User: The target is a putative methyltransferase from Histoplasma.

Target sequence: MYAAIRDWPKLVERCFNHLTPGCWAEFQDFDVPWYSDDGTYDAESSLGRWYKLFYKATRQHGRELSPGPKLEGWVRGAGFTDVVVKKMRVPVGRWPKDPKLKTVGTWNLLQVIEGMEGFSMALFSRVLGWSPDAIQAFVSEVVKDLRNPKMHAQFDLYIVYGRKPETSK

Starting binder sequence: MDLDFSGPYVVVSMFFGATVSFSLDPPDDELERFLLRLILAVARRTGSEPVRRRFRRVLRRYRRRHR

Predicted complex (target, then binder):
Amino acid sequence: MYAAIRDWPKLVERCFNHLTPGCWAEFQDFDVPWYSDDGTYDAESSLGRWYKLFYKATRQHGRELSPGPKLEGWVRGAGFTDVVVKKMRVPVGRWPKDPKLKTVGTWNLLQVIEGMEGFSMALFSRVLGWSPDAIQAFVSEVVKDLRNPKMHAQFDLYIVYGRKPETSK
Amino acid sequence: MDLDFSGPYVVVSMFFGATVSFSLDPPDDELERFLLRLILAVARRTGSEPVRRRFRRVLRRYRRRHR
Repeated sequence: MYAAIRDWPKLVERCFNHLTPGCWAEFQDFDVPWYSDDGTYDAESSLGRWYKLFYKATRQHGRELSPGPKLEGWVRGAGFTDVVVKKMRVPVGRWPKDPKLKTVGTWNLLQVIEGMEGFSMALFSRVLGWSPDAIQAFVSEVVKDLRNPKMHAQFDLYIVYGRKPETSK
Repeated sequence: MDLDFSGPYVVVSMFFGATVSFSLDPPDDELERFLLRLILAVARRTGSEPVRRRFRRVLRRYRRRHR
């Protein structure tokens, strides 16, 4: 069965249609891949290999690898005005010294870990043909990398927000 | 899909194929909005009421600052 890919343009359009005129909507997605500013991210680690497999599987599926950079176009195309685009580096893990970034990094780690197995199962099993046991073993190694406090992993977050015009035409 | 149109500023976020949405007052701190999104995502994936309470507390603090 061909897997349904999340359709950002449809989601943005649905949001525009239901939003009260004069109100705002913000859309967030991440840009791949993982990196660090200080060389502690190792692209040959299990986390690095995870990204390479993600990239391979996404290309075979024929879908957008980095929907974040395209969000602005979809938001403007749906009819939003006063559009603002922001790109932020966000940490994964408790490693930042700044208390606010440390809190963000802690929750980001939790959400990545909680979602990693299910996301990998959906993508690698159906698209790459991996067995569930192989995926589970691999994800276990990826989670060990994500929990390593010496790896200062981060990714790019795209934030795009705009306003529905007061006139609904 | 569970979009939240209860307020004047709607946040929609997608990560690992999951969609998260919530509503708040006009924008200020992008990082805090991302934090709210992260907490809500964890709450939904785990079904954890303590994490849902954390989300509500952080959301109330955000709303007080942007009233």

Reply: All structures and binding effects discussed here come from prediction rather than measurement.

User: The first round mutates the binder with V12E, E30R and L35D. Val12 pairs its strand backbone with the target's Glu26 and Gln28 and touches Leu11 and Phe27. In the first helix, Glu30 forms a salt bridge with target Lys86, and Leu35 rests on target Thr103, Val104 and Trp107. Where does this variant stand in predicted binding?

Reply: Behind the starting design, which remains our template, the best so far. The pose changes: Glu12 moves to target Ala3 and Ala4, Arg30 has no lasting partner, and Asp35 pairs with target Lys100. Putting charge into the strand's nonpolar contact may disrupt the original fit.

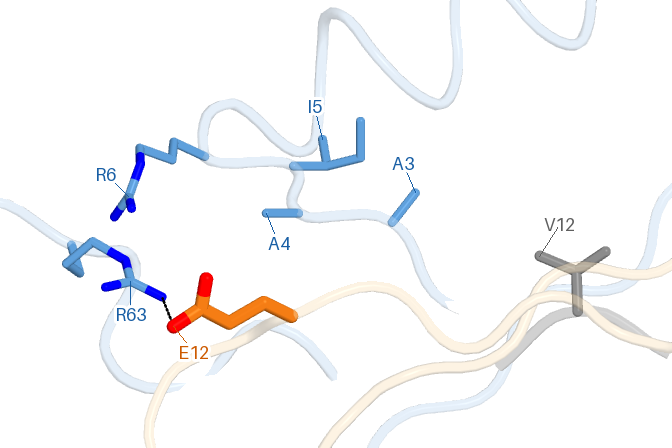
Close-up of V12E near target Ala3, Ala4 and Ile5, with the old binder laid onto the new pose, the old side chain gray, the new one orange and target residues blue. In every panel, a dashed line is a polar contact in that particular model; a bond that most other predictions lack is treated as absent in the text.

User: Next come E30A and L38I. Glu30 also touches target Met88 and Ile159, while helical Leu38 sits among target Val104, Trp107, Asn108 and Gln111. Is the modelled variant a weaker or stronger partner?

Reply: Apparently neither, so the template stays. Ala30 still touches target Lys86 and Met88, and Ile38 keeps Leu38's partners except Val104. The salt bridge at position 30 seems dispensable.

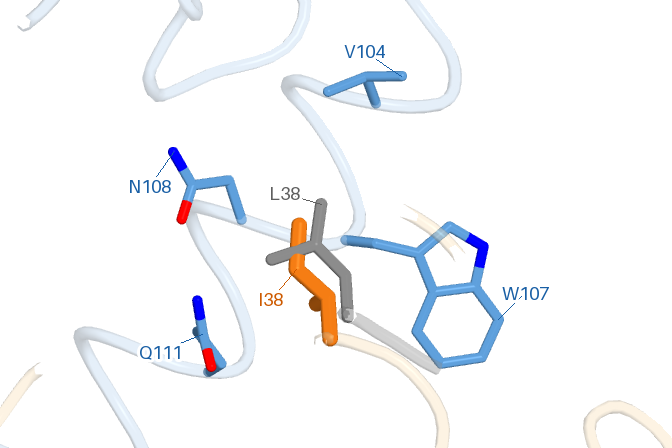
Close-up of L38I with target Val104, Trp107, Asn108 and Gln111.

User: Now F16I, G17R and E30F. Loop residue Phe16 nestles among target Trp50, Val112, Gly115, Met116 and Phe119. Gly17 grazes target Phe119, and Glu30 pairs with target Lys86. Is the target predicted to be held more firmly?

Reply: No, far less firmly, and the variant cannot be placed reliably. Isoleucine may fill that hydrophobic pocket poorly and arginine may crowd the loop, but their effects cannot be separated from E30F.

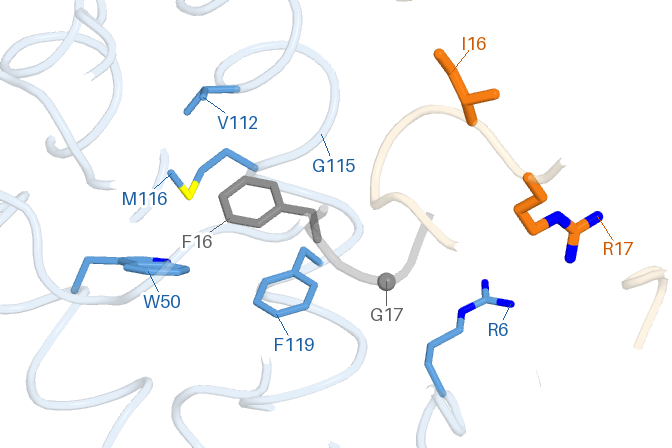
Close-up of F16I and G17R near target Trp50, Val112 and Phe119, with the variant laid onto the earlier design's pose.

User: What about F15I and F16Y? Phe15 ends the binder's first strand against target Phe30, Gln111, Val112 and Phe155, next to Phe16 in its pocket. Does the modelled binder attach better?

Reply: No, it is predicted to attach less well, and its position is uncertain. Ile15 gives up an aromatic face, while Tyr16 brings a hydroxyl to a largely nonpolar site. Either could be costly.

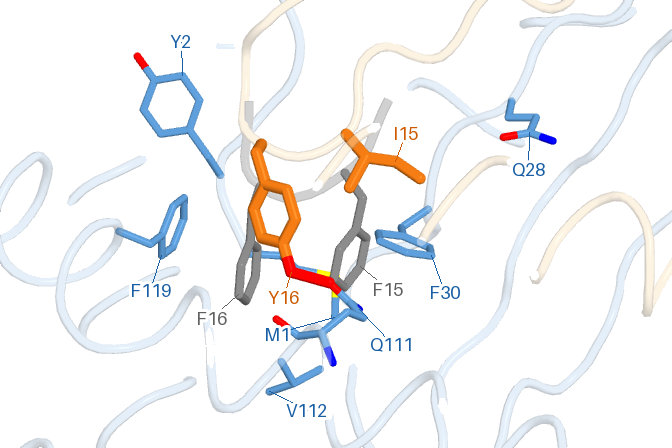
Close-up of F15I and F16Y with target Phe30, Gln111, Val112 and Phe119.

User: Take L3I, M14F and L35F. Loop residue Leu3 touches target Leu11, Arg14 and Cys15. Strand residue Met14 meets target Arg6 and Trp8, and Leu35 lies against target Trp107. Is this a predicted improvement in binding?

Reply: No, a regression. Ile3 only brushes the target, Phe14 shifts to target Ile5, Trp8 and Asp29, and Phe35 keeps the old partners. Binder Arg37 also loses its hydrogen bond to target Gln111. The extra bulk apparently fails to offset these losses.

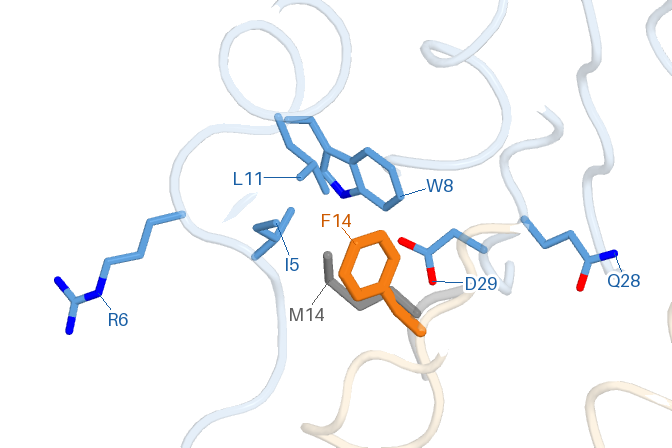
Close-up of M14F with target Ile5, Arg6, Trp8 and Asp29.

User: Next are S13T, I39W and R45S. Strand residue Ser13 hydrogen-bonds to target Gln28. Along the helix, Ile39 touches target Trp107, and Arg45 lies over target Glu114 and Gly115. Where does predicted binding stand against the template?

Reply: Behind it, with no dependable binding arrangement. Tryptophan may be too large beside target Trp107, and serine lacks arginine's reach, though the threonine could also contribute.

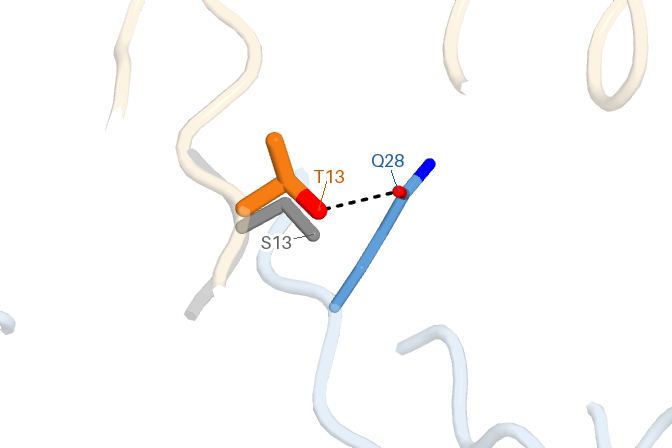
Close-up of S13T with target Gln28.

User: Consider Y9N and L38Y. Strand residue Tyr9 lies against target Trp24, Glu26 and Tyr161, hydrogen-bonding to Glu26. Leu38 sits by target Val104 and Trp107. Is this a weaker or stronger partner in the predictions?

Reply: Weaker, it appears, and no clear pose emerges. Asparagine cannot offer tyrosine's broad ring. Position 38 tolerated the leucine-sized isoleucine, but tyrosine may be too bulky there.

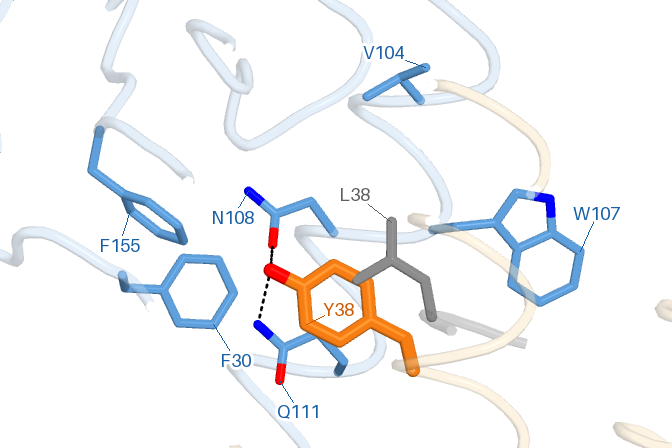
Close-up of L38Y with target Val104, Trp107, Asn108 and Gln111.

User: Now D29E, L31F and R45Y. Loop residue Asp29 forms a salt bridge with target Lys100, helical Leu31 fits among target Met88, Lys100 and Val104, and Arg45 covers target Glu114. Is the target expected to be bound more firmly?

Reply: No, less firmly. The predicted placement is too uncertain to explain why, though a ring at 31 could crowd its niche, and Tyr45 removes a positive charge near target Glu114.

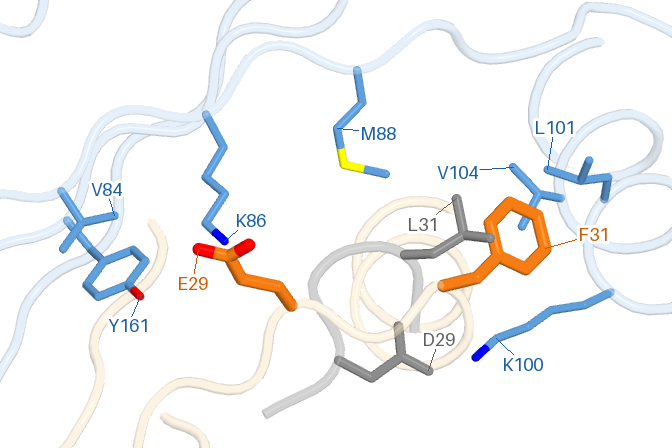
Close-up of L31F and D29E near target Met88, Lys100 and Val104, with the variant laid onto the earlier design's pose.

User: The next mutations are F15K, F16V and R33T. Both phenylalanines contact target Val112 and its surroundings, and helical Arg33 makes a salt bridge with target Glu26. Does the binder attach better in the model?

Reply: No, it is predicted to attach far less well, without settling into a credible pose. Both rings and a charge pair are removed together, and lysine probably suits the nonpolar surroundings of position 15 poorly.

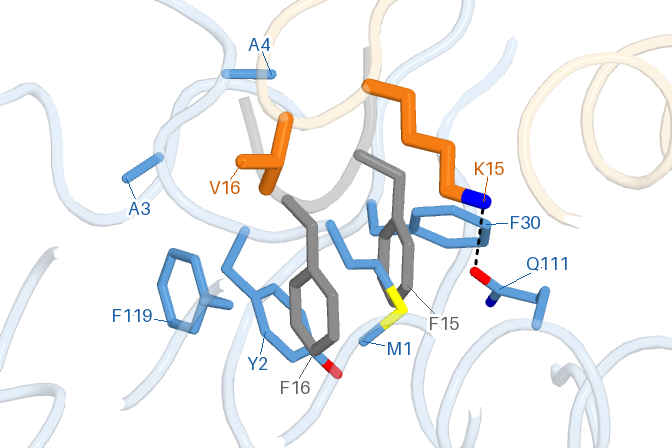
Close-up of F15K and F16V with target Phe30, Gln111 and Phe119.

User: How about F16G, E30L and L31Q? Phe16 occupies the pocket by target Trp50, Glu30 pairs with target Lys86, and Leu31 touches target Met88, Lys100 and Val104. Does computed binding improve?

Reply: No, it regresses. Gly16 merely skims target Tyr2 and Phe119, Leu30 touches target Lys86 and Ile159, and Gln31 retains only Met88. Since Ala30 was tolerated, lost hydrophobic contact at 16 and 31 is the likelier cause.

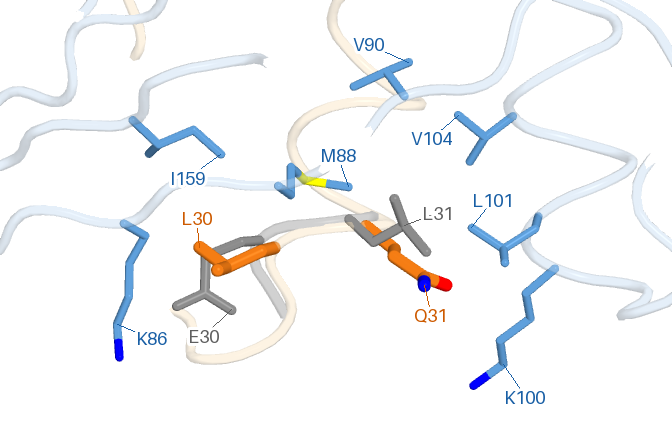
Close-up of E30L and L31Q with target Lys86, Met88, Val104 and Ile159.

User: Next come G17V, L35M and V42T. Gly17 is just within reach of target Phe119, Leu35 touches target Thr103, Val104 and Trp107, and helical Val42 meets target Trp107, Leu110 and Gln111. Where does the variant stand in predicted binding?

Reply: Behind the template. Val17 finds no steady partner, Met35 loses Val104, and Thr42 keeps only Leu110. Threonine resembles valine in shape, but its hydroxyl may suit the surface by target Trp107 less well.

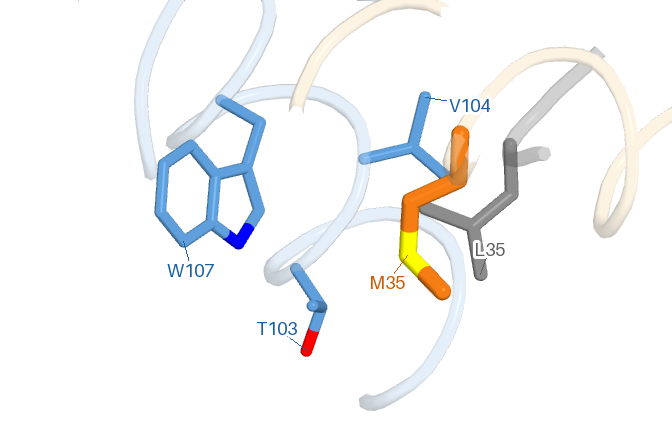
Close-up of L35M with target Thr103, Val104 and Trp107.

User: Now Y9K, R37W and A41S. Tyr9 spans target Trp24, Glu26 and Tyr161. In the helix, Arg37 hydrogen-bonds to target Gln111, which Ala41 lightly touches. Is the modelled partner weaker or stronger?

Reply: Weaker, it appears. Lys9 keeps only Trp24, Trp37 leans on Gln111 without the hydrogen bond, and Ser41 stays marginal. As with Asn9, losing the tyrosine ring is a plausible cost.

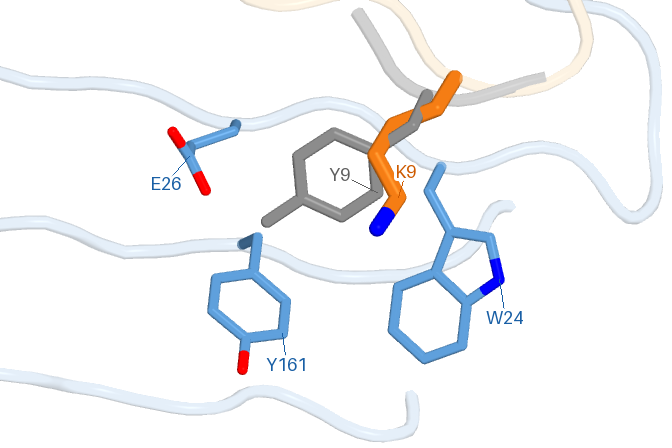
Close-up of Y9K with target Trp24, Glu26 and Tyr161.

User: Take M14L and L35A. Met14 touches target Arg6 and Trp8 and bonds through its backbone to Gln28, while Leu35 covers target Thr103, Val104 and Trp107. Is the predicted hold firmer?

Reply: No, less firm. Leu14 keeps the backbone bond but trades target Arg6 for Leu11, and Ala35 scarcely reaches Val104. Binder Leu3 also slips off target Leu11 and Cys15. Thinner packing may be responsible, though neither mutation is isolated.

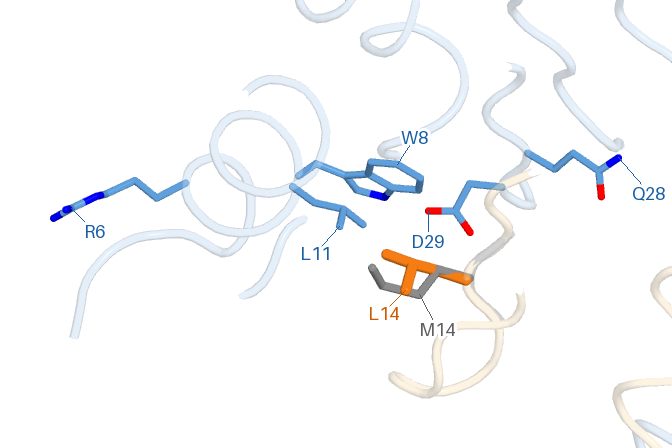
Close-up of M14L with target Arg6, Trp8, Leu11 and Gln28.

User: What about P8Y and S13A? Pro8, just before the first strand, makes a backbone hydrogen bond with target Trp24, and Ser13 hydrogen-bonds to target Gln28. Does the modelled binder attach better?

Reply: Yes, it is predicted to attach far better, and this becomes the template. Tyr8 only grazes target Glu26, and Ala13 has no stable contact. The pose shifts, bringing binder Phe15 to target Phe119, Phe16 to target Tyr51, and Ala18 to target Trp8. The gain may come from that reseating, since the new side chains themselves touch so little.

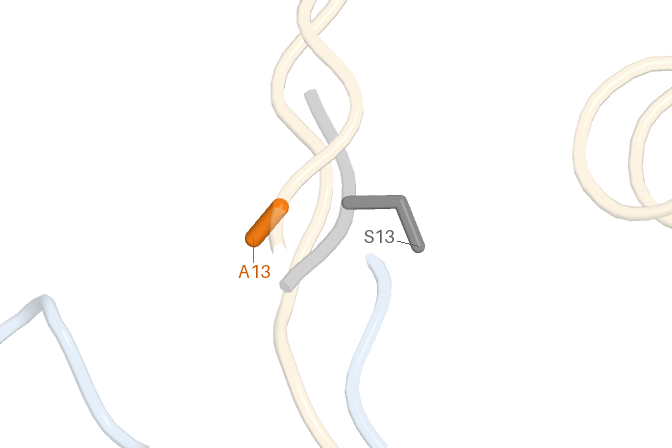
Close-up of S13A, with the old binder laid onto the new pose and no target residue near enough to be drawn.

User: On that template come Y8P, L24A and R37A. Tyr8 brushes target Glu26, second-strand Leu24 skims target Gly22, Cys23 and Trp24, and Arg37 now hydrogen-bonds to target Gln28. Is this a predicted improvement in binding?

Reply: Yes, an improvement, and all three carry forward. Pro8 regains its backbone bond to target Trp24, Ala24 has no regular partner, and Ala37 hardly reaches Gln28. The pose shifts again, returning binder Phe5 to target Leu19 and Tyr9 to target Trp24, which may explain the gain. Of the previous round's mutations, only S13A remains.

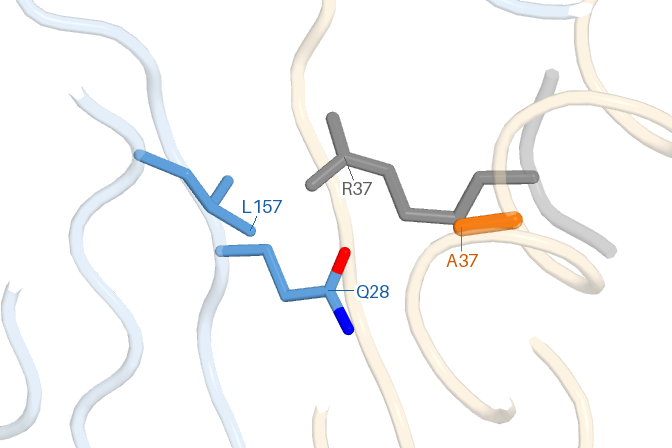
Close-up of R37A with target Gln28 and Leu157.

User: Next are A13N and V42L. Ala13 now rests against target Gln28, and Val42 against target Trp107, Leu110 and Gln111. Where does predicted binding stand?

Reply: Behind the template. Asn13 hydrogen-bonds to Gln28 and Leu42 additionally reaches target Glu114, but binder Tyr9 loses target Tyr161 and Val10 loses target Leu19. The larger side chains may nudge the strand out of its best fit.

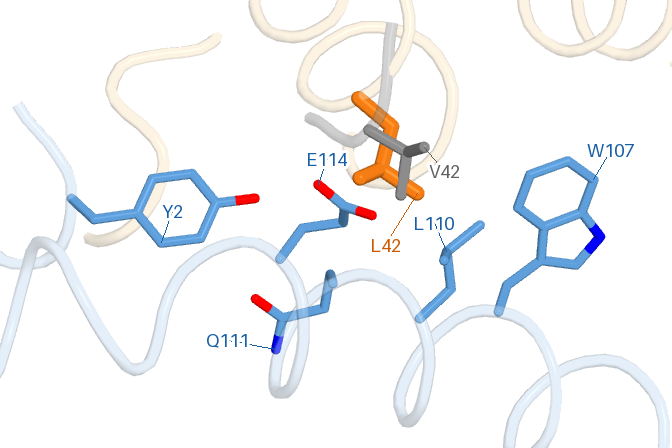
Close-up of V42L with target Trp107, Leu110, Gln111 and Glu114.

User: Now F5W and A13R. Loop residue Phe5 lies on target Cys15, His18 and Leu19, and Ala13 sits by target Gln28. Is the variant a weaker or stronger predicted partner?

Reply: Much weaker, it appears. Arg13 gains a hydrogen bond to target Gln111, but Trp5 loses Leu19, and binder Met1 and Leu3 leave target Leu11. Added bulk at either site may dislodge the binder's N-terminal segment.

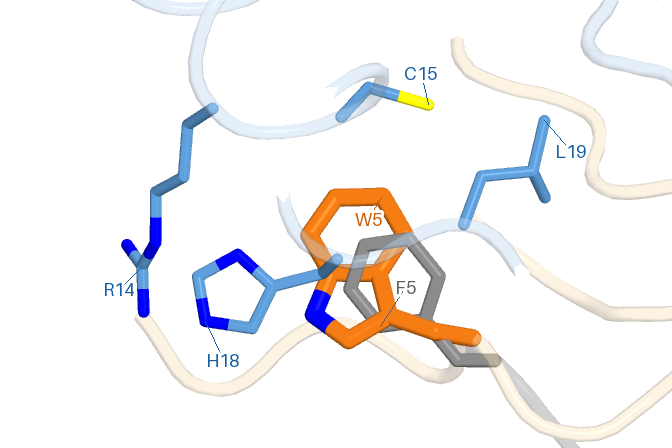
Close-up of F5W with target Cys15, His18 and Leu19.

User: Consider T19P, L35E and E49R. Second-strand Thr19 just reaches target Leu11, Leu35 rests on target Thr103, Val104 and Trp107, and second-helix Glu49 has no steady target contact. Is the target predicted to be bound more firmly?

Reply: Yes, more firmly, making this the template. Pro19 and Arg49 have no lasting target contacts, and Glu35 only brushes leucine's former partners. Binder Met14 gains target Arg6 and Leu11, but the contacts do not really explain the result. They do show that a nonpolar residue at 35 is optional in these models.

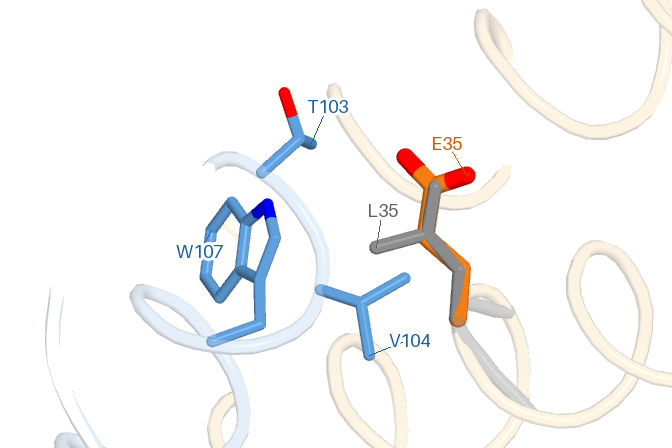
Close-up of L35E with target Thr103, Val104 and Trp107.

User: How about A13S, M14L and F16V? Ala13 skims target Trp8 and Gln28, Met14 touches target Arg6, Trp8 and Leu11, and Phe16 sits among target Trp50, Gln111, Val112, Gly115 and Phe119. Does the modelled binder attach better?

Reply: No, it is predicted to attach far less well. Ser13 recovers its hydrogen bond to Gln28, Leu14 touches target Trp8 and Asp29, and Val16 retains only Phe119. The vacated pocket is a likely cost, consistent with the earlier Phe16 replacements.

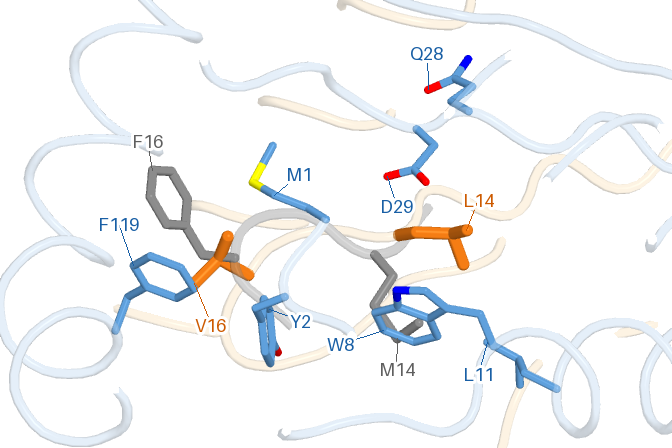
Close-up of M14L and F16V with target Trp8, Leu11, Asp29 and Phe119.

User: Which design is best overall, and what does this target want from a binder?

Reply: The best carries S13A, T19P, L24A, L35E, R37A and E49R. It is predicted to bind far better than the starting design, with a confidently modelled interface.

Final binder sequence: MDLDFSGPYVVVAMFFGAPVSFSADPPDDELERFELALILAVARRTGSRPVRRRFRRVLRRYRRRHR

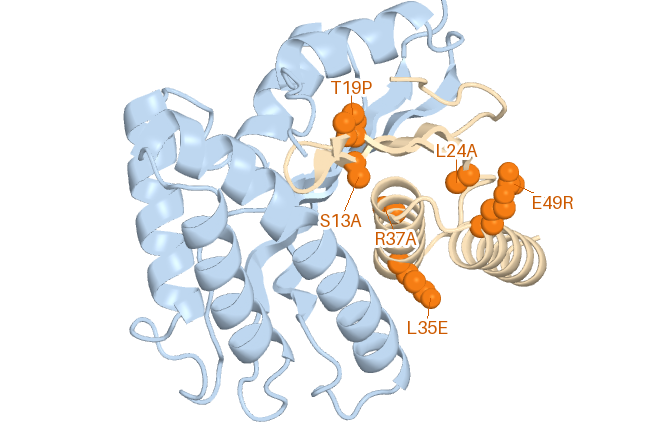
The whole final complex, with the target pale blue, the binder pale orange and side chains that differ from the start shown as orange spheres.

The predictions favor a binder whose residues 8 to 14 pair their backbone with target Trp24, Glu26 and Gln28. Along that stretch they favor aromatic Tyr9, nonpolar Val10 and Val12, a small alanine at 13, and flexible Met14 by target Trp8. Leu3 and Phe5 cover the patch around target Cys15, while Phe15 and Phe16 supply rings near target Phe30 and Trp50, respectively.

On the binder's first helix, the models favor hydrophobic Leu31, Phe34, Leu38, Ile39 and Val42 against the surface around target Val104 and Trp107. Charged side chains sit alongside, with Asp29 and Glu32 pairing with target Lys100 and Arg33 with target Glu26. Positions 30, 35 and 37 seem more forgiving.

The predictions argue against replacing Tyr9, Phe15 or Phe16, charging position 12, enlarging position 13 or crowding the helix face with larger rings. An added hydrogen bond does not ensure a predicted gain when nearby packing is lost. Because mutations always come in groups here, each single-position preference remains an inference.